# A minibinder for a gammaproteobacterial GST N-terminal domain

The target is a GST N-terminal domain-containing protein from Gammaproteobacteria.

Target sequence: MTIPANVNNLSLYHYQSCPFCAVTRKVLGQLDLDVAQRDVMQQPKYRSELMAGGGSTQVPCLRIEGGDGKVSWMYESGDIIKYLRSYAKQAAKQTA

Starting binder: SKEELLRYAKRAQRAKQRLQMGGDNEKAAKEFKRLIRALIKLFDKDSGEFSDEVKSYFRKLKKMLKDDNVSIKELMEAFTALVLAFLEDLQS

Predicted structure:
């Protein structure tokens, strides 16, 4: 029995036909993480948010709300995947 | 090298994204095709150990570039499938 963990401090900016985004989304599924997925092609507001906050419309990008109230914008699917795996490991400890 | 191929795949994906966002599509299409040709040239020069699936996608893309009747949309779809296969191989 696996129920995706709701992760309200993370948001993934992506679009459907981006292969780097697809791999990132697959990893989210494998880790059972329910991260908000903000499609920058379907909703122009997400594209604007990404540019204003992160400085680039490049996807995938993970928006990270820290406990200190600071928002980080992580680009590069490889870095995002490493972060997500670490996040899932920590979350699993909290629910065990 | 696989690292060089990955760098060019990322550049080609950025050009593809610009095409799909609806800007000046003529310039983005030329850049996308140029990067696809460069990617294929790197694959041909560095025949490293790729899966049969990845090799098949490269051969298909190479054929499509020679065919004047292939649309930019079809090229983008083939490129996407190739990169997905390539990324899956890198993870294994």
């Amino acid at each position: 029995m696996t129920i995706p963990a709701n992760v309200n401090n993370l948001s993934l900016y992506h679009y459907q036909s981006c292969p780097f985004c697809a791999v990132t989304r697959k990893v989210l599924g494998q880790l059972d993480l329910d991260v908000a997925q903000r499609d920058v092609m379907q909703q122009p507001k997400y594209r604007s948010e990404l540019m204003a906050g992160g400085g680039s419309t490049q996807v995938p990008c993970l928006r990270i709300e820290g406990g200190d109230g600071k928002v980080s914008w992580m680009y590069e699917s490889g870095d995002i995947i490493k972060y997500l795996r670490s996040y899932a490991k920590q979350a699993a400890k909290q629910t065990a | 090298s696989k690292e060089e191929l990955l760098r060019y795949a990322k550049r080609a994906q950025r050009a593809k994204q610009r095409l799909q966002m609806g800007g000046d599509n003529e310039k983005a299409a030329k850049e996308f095709k140029r990067l696809i040709r460069a990617l294929i040239k790197l694959f041909d020069k560095d025949s490293g150990e790729f899966s049969d699936e990845v090799k098949s996608y490269f051969r298909k893309l190479k054929k499509m570039l020679k065919d004047d009747n292939v649309s930019i949309k079809e090229l983008m779809e083939a490129f996407t499938a190739l990169v997905l296969a390539f990324l899956e191989d890198l993870q294994s």

All structures and binding changes here are computational predictions, not measurements.

## Helices 1 and 4 along the target face

The first mutant is Leu6→Met + Lys10→Arg + Arg14→Glu, in binder helix 1. Leu6 and Lys10 rest on target Phe20, Lys10 forms a salt bridge with target Glu76, and Arg14 lies against target Gln58. The result is a predicted loss, so the starting design remains the template. Met6 and Arg10 preserve the old contacts, while Glu14 only grazes Gln58, making the charge reversal a plausible but unproven cause.

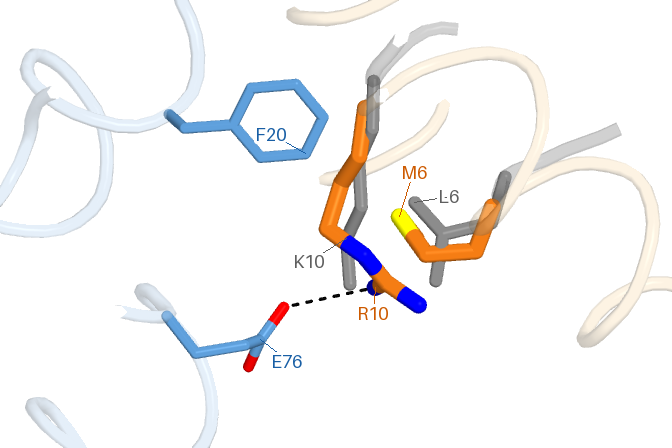
Lys10→Arg and Leu6→Met by target Phe20 and Glu76, with old side chains gray, new ones orange and target residues blue. Each close-up shows one of several predicted models, with close polar atoms joined by dashes; a bond that most other predictions lack is treated as absent in the text.

Arg14→Leu + Leu84→Ala + Leu87→Phe alters the same Gln58 contact and two helix 4 leucines: Leu84 on target Pro19, and Leu87 on target Phe20 and Val23. This is predicted to diminish binding sharply. No reliable complex emerges, so one can only suspect that shrinking one leucine and enlarging its neighbor spoils a close hydrophobic fit.

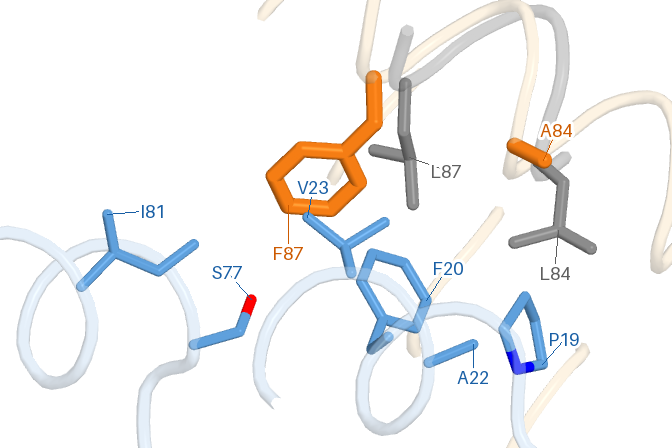
Leu87→Phe and Leu84→Ala near target Pro19, Phe20, Ala22 and Val23.

In Gln17→Ala + Met21→Phe + Glu74→Ala, the outgoing Gln17 touches target Tyr15 and hydrogen-bonds to the backbone of target Thr57. Met21 lies on target Met41 and Arg47, and Glu74 has no lasting partner. The mutant brings a predicted gain and becomes the template. Phe21 spreads across target Tyr15, Val40, Met41 and Arg47, and binder Gln20 now reaches Met41, although Ala17 gives up the hydrogen bond and binder Gln13 leaves target Cys18. The broad ring probably suits this largely nonpolar patch, but the replacements are not tested separately.

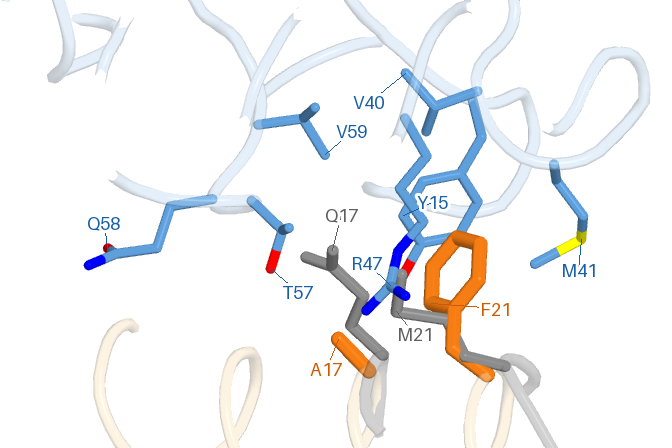
Met21→Phe and Gln17→Ala among target Tyr15, Val40, Met41, Arg47 and Thr57.

Leu6→Phe + Ala9→Glu + Leu87→Arg surrounds target Phe20, which both leucines contact and Ala9 brushes; Leu87 also meets target Val23. A large predicted loss follows. The binder cannot be placed with confidence, perhaps because two charges arrive beside a hydrophobic surface.

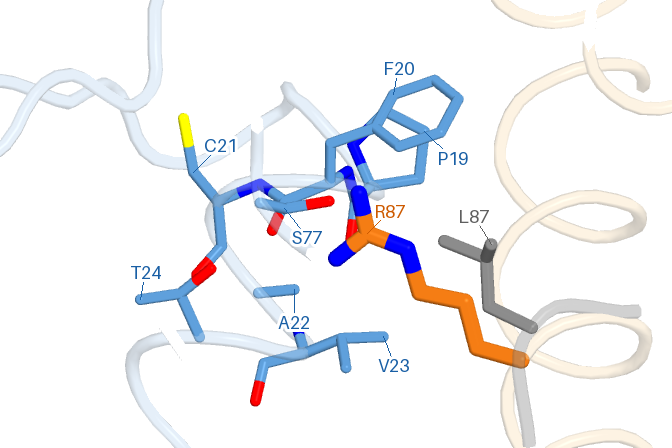
Leu87→Arg, overlaid on the template's pose, near target Pro19, Phe20 and Val23.

Next comes Arg14→Glu + Lys16→Arg + Phe21→Met. Arg14 now only skims target Gln58, Lys16 hydrogen-bonds to the backbone of target Ser17, and Phe21 covers the patch around target Met41. Predicted binding falls steeply. With no dependable pose, contacts cannot explain the drop, though giving up the ring may contribute.

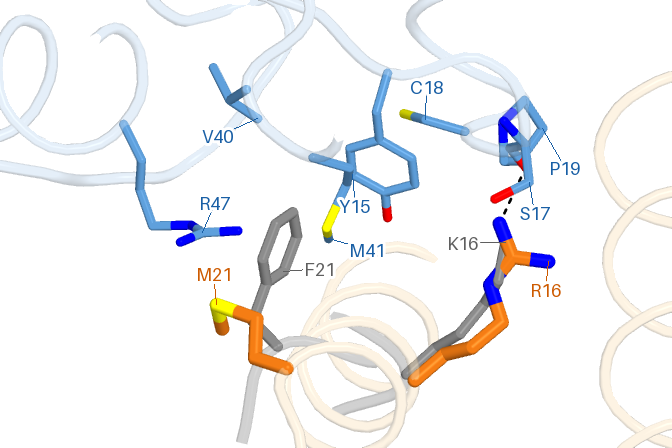
Phe21→Met and Lys16→Arg near target Tyr15, Ser17, Val40, Met41 and Arg47.

## Around target Ser17 and Pro19

Phe79→Tyr + Thr80→Asn + Leu84→Ile lies wholly in helix 4, where Thr80 and Leu84 touch target Pro19 and Phe79 makes no persistent contact. The combination is predicted to boost binding, and it takes over as the template. Asn80 stays on Pro19 and adds a hydrogen bond to the target's Ser17 backbone, while Ile84 extends to target Ala22 and Val23. Tyr79 just brushes the target, and Leu6 loosens from target Phe20. An amide that reaches exposed backbone and a better-fitting branched side chain could both contribute.

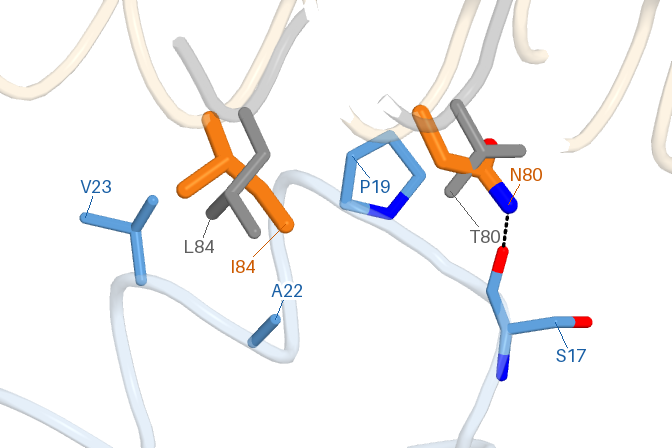
Leu84→Ile and Thr80→Asn by target Ser17, Pro19, Ala22 and Val23.

Glu3→Arg + Glu4→Ala + Gln20→Asp changes two residues without stable target contacts, along with binder Gln20, which hydrogen-bonds to target Tyr15 and Ser17 and leans on Tyr15 and Met41. Predicted binding is essentially unchanged, and the template stays. The shorter Asp20 lets go of Ser17 and Met41 but keeps both the bond and the packing with Tyr15, which may be what matters most.

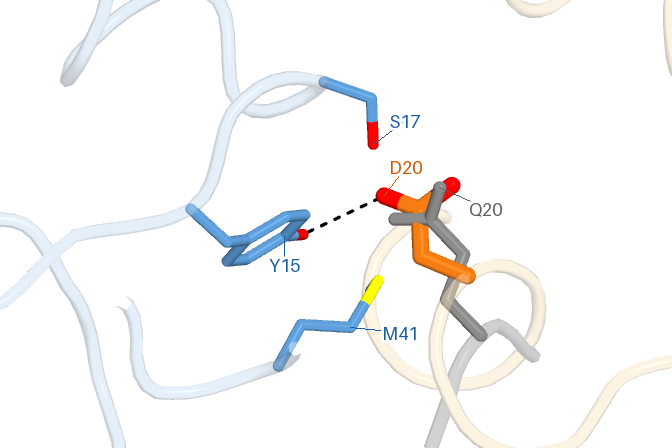
Gln20→Asp beside target Tyr15, Ser17 and Met41.

Gln20→Asp + Ile36→Val + Asn69→Ser pairs that replacement with two other noncontacting positions, in helix 2 and a loop. Again the prediction is about level, and nothing is carried forward. Asp20 holds Tyr15 as before, which suggests that this position tolerates a smaller polar group.

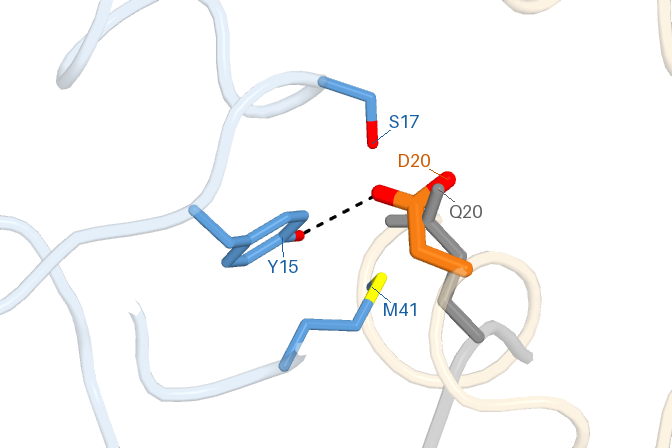
Gln20→Asp with target Tyr15, Ser17 and Met41.

## The target's Tyr15–Phe20 stretch and its flanks

Ala9→Leu + Lys10→Ala + Phe21→Leu involves the light Ala9 contact with target Phe20, the Lys10 contacts with target Phe20 and Glu76, and the ring on the target's Met41 patch. The predicted loss is large. Ala10 cannot form the salt bridge, Leu21 reaches only Met41, and Leu9 adds little. Binder Gln20 also stops packing against target Tyr15, and Ile84 against target Ala22. Weakening two separate anchors is the likely cost.

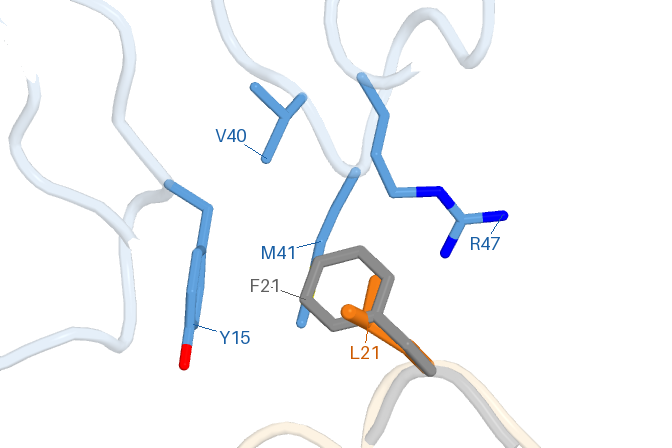
Phe21→Leu against target Tyr15, Val40, Met41 and Arg47.

With Leu6→Arg + Lys16→Arg + Ile84→Met, the residues replaced are a marginal neighbor of target Phe20, the donor to the target's Ser17 backbone, and the isoleucine over target Pro19, Ala22 and Val23. This set is predicted to diminish binding greatly. The pose is uncertain, so the cause is too; flexible methionine may fit less snugly than isoleucine.

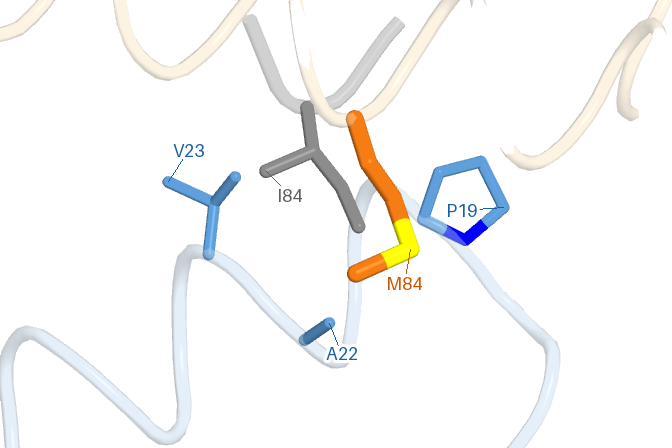
Ile84→Met by target Pro19, Ala22 and Val23.

Gln13→Phe + Lys16→Arg + Tyr79→Arg again changes the Ser17 donor. It also replaces Gln13, which hydrogen-bonds to target Tyr15 and rests on target Phe20, and Tyr79, at the fringe of target Pro19 and Phe20. Here too there is a heavy predicted loss, with no trustworthy pose. Phenylalanine cannot supply the Gln13 hydrogen bond. Arg16 has also accompanied a large loss each time it appears, though never on its own.

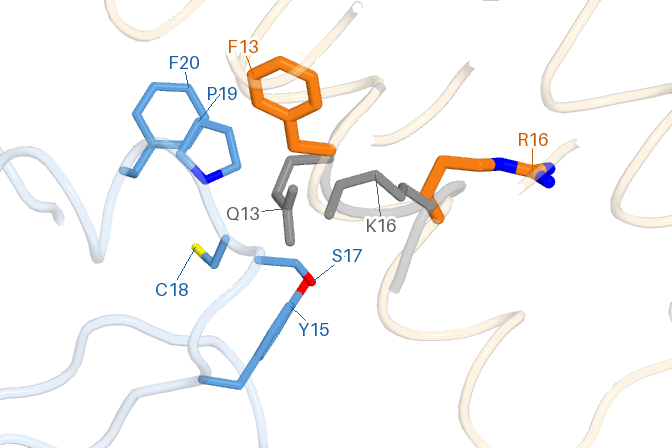
Gln13→Phe and Lys16→Arg along target Tyr15, Ser17, Cys18, Pro19 and Phe20.

Gln13→Glu + Lys16→Leu + Leu87→Val revisits those two polar contacts and shortens the leucine on target Phe20 and Val23. Binding is predicted to weaken markedly. Val87 keeps its partners, and Glu13 still bonds to target Tyr15 while adding target Cys18. However, Leu16 disengages and binder Gln20 loses Tyr15, so disruption of the polar network seems the likeliest explanation.

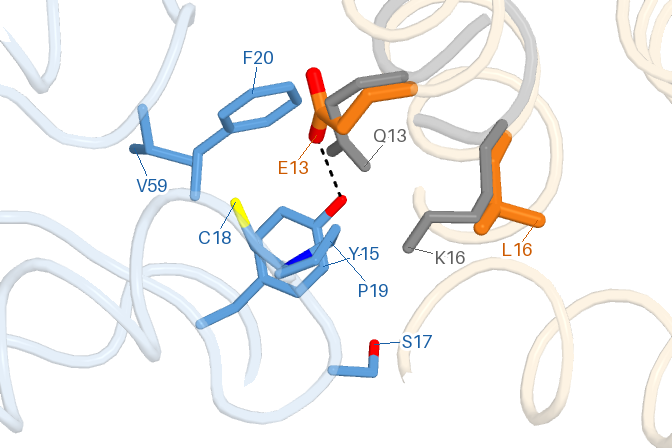
Gln13→Glu and Lys16→Leu near target Tyr15, Ser17, Cys18 and Phe20.

Lys16→Met + Phe21→Met + Tyr57→Arg replaces the Ser17 donor, the ring on the target's Met41 patch, and a noncontacting helix 3 residue. A large predicted loss results. Met16 has no side-chain donor and only skims the target, Met21 retains just Met41, and binder Gln20 again parts from target Tyr15. New packing by binder Gln13 and Ala17 apparently cannot compensate.

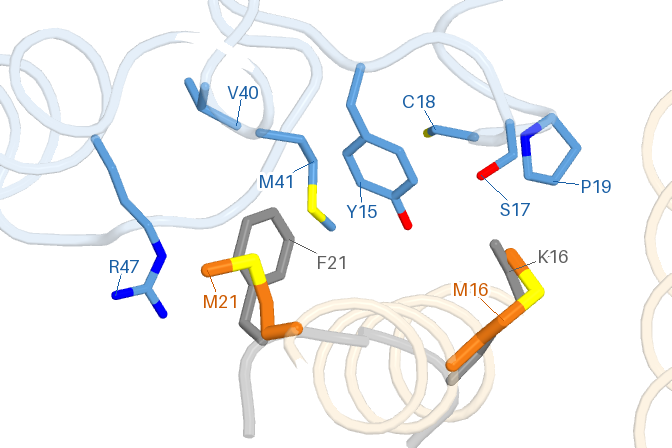
Phe21→Met and Lys16→Met near target Tyr15, Ser17, Pro19, Val40, Met41 and Arg47.

In Phe21→Met + Ile36→Val + Lys66→Asn, only Phe21 contacts the target, at Tyr15, Val40, Met41 and Arg47. The outcome is a predicted loss, though a less severe one. Met21 misses Val40, and binder Gln20 slips off Met41. Since Val36 appeared earlier in a neutral mutant and position 66 has no steady contact, this is the clearest suggestion that the ring itself matters.

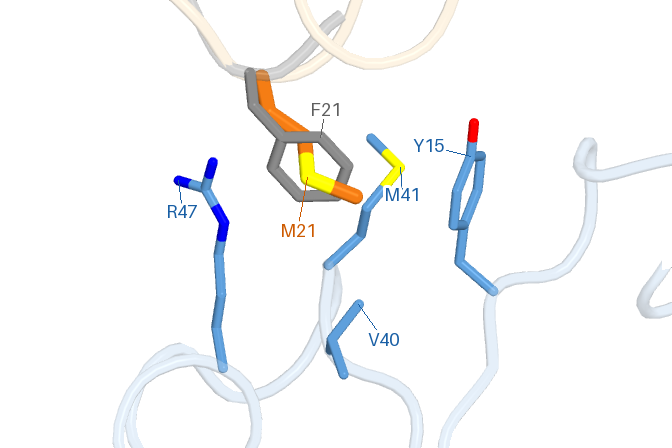
Phe21→Met with target Tyr15, Val40, Met41 and Arg47.

Lys10→Trp + Gln20→Leu + Ile84→Trp exchanges the salt bridge to target Glu76, the hydrogen bonds to target Tyr15 and Ser17, and the isoleucine over target Pro19, Ala22 and Val23. It is predicted to diminish binding substantially. Trp10 packs widely, including on target Gln58, Val59, Pro60 and Tyr75, and its backbone bonds to Gln58. Yet Leu20 keeps only target Met41, and Trp84 loses Val23. The Gln13 bond to Tyr15, the Lys16 bond to Ser17 and the bridge from binder Glu88 to target Lys26 also disappear. The bulky rings may shift the binder, trading specific pairings for mere surface.

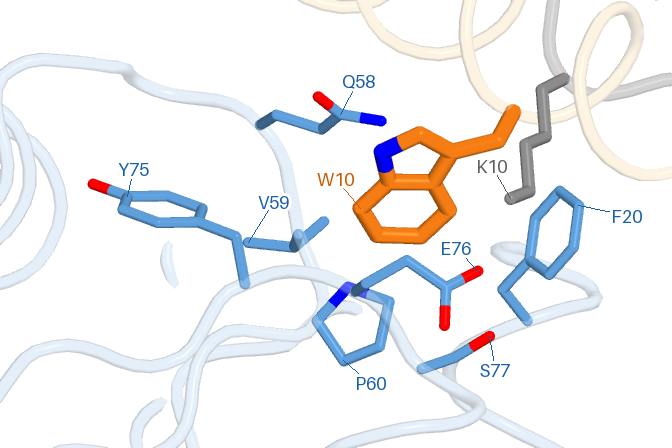
Lys10→Trp among target Phe20, Gln58, Val59, Pro60, Tyr75, Glu76 and Ser77.

Gln13→Glu + Tyr79→Arg + Val83→Ile changes the glutamine on target Tyr15 and Phe20, plus two neighbors of target Pro19 and Phe20: peripheral Tyr79 and closely packed Val83. The model predicts a large loss. Ile83 keeps its contacts, Arg79 scarcely reaches Pro19, and Glu13 retains its bond while adding target Cys18 and Pro19. As in the other Glu13 mutant, though, binder Gln20 loses Tyr15, so the carboxylate may disturb the hydrogen bonding around that tyrosine.

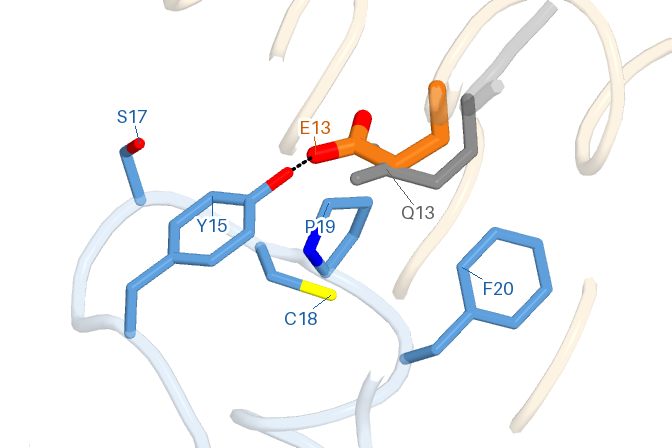
Gln13→Glu by target Tyr15, Cys18, Pro19 and Phe20.

## What this target wants

The best design carries Gln17→Ala + Met21→Phe + Glu74→Ala and Phe79→Tyr + Thr80→Asn + Leu84→Ile. It is predicted to bind better than the start, with a confidently modelled interface.

Final binder: SKEELLRYAKRAQRAKARLQFGGDNEKAAKEFKRLIRALIKLFDKDSGEFSDEVKSYFRKLKKMLKDDNVSIKALMEAYNALVIAFLEDLQS

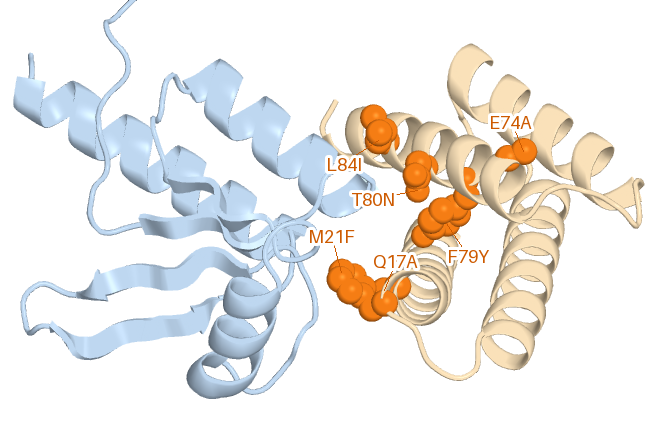
The final complex, with the target pale blue, the binder pale orange and the side chains that differ from the start as orange spheres.

The predictions favor an aromatic ring at binder position 21, over target Tyr15, Val40, Met41 and Arg47. They also favor aliphatic Val83, Ile84 and Leu87 along the target's Pro19, Phe20, Ala22 and Val23 surface. Between these patches, binder Gln13 and Gln20 hydrogen-bond to target Tyr15, with Asp tolerated at position 20, while Lys16 and Asn80 engage the target's Ser17 backbone. At the edges, binder Lys10 pairs with target Glu76, Glu88 with target Lys26, and Gln91 with target Arg85.

The predictions argue against replacing Lys16 or Gln13, removing the ring at 21 or the charge at 10, and putting bulk or charge at 84 and 87. Because every mutant combines replacements, these warnings are inferences. The most consistent sign is that every modelled pose in which binder position 20 loses its packing on target Tyr15 comes with a large predicted loss.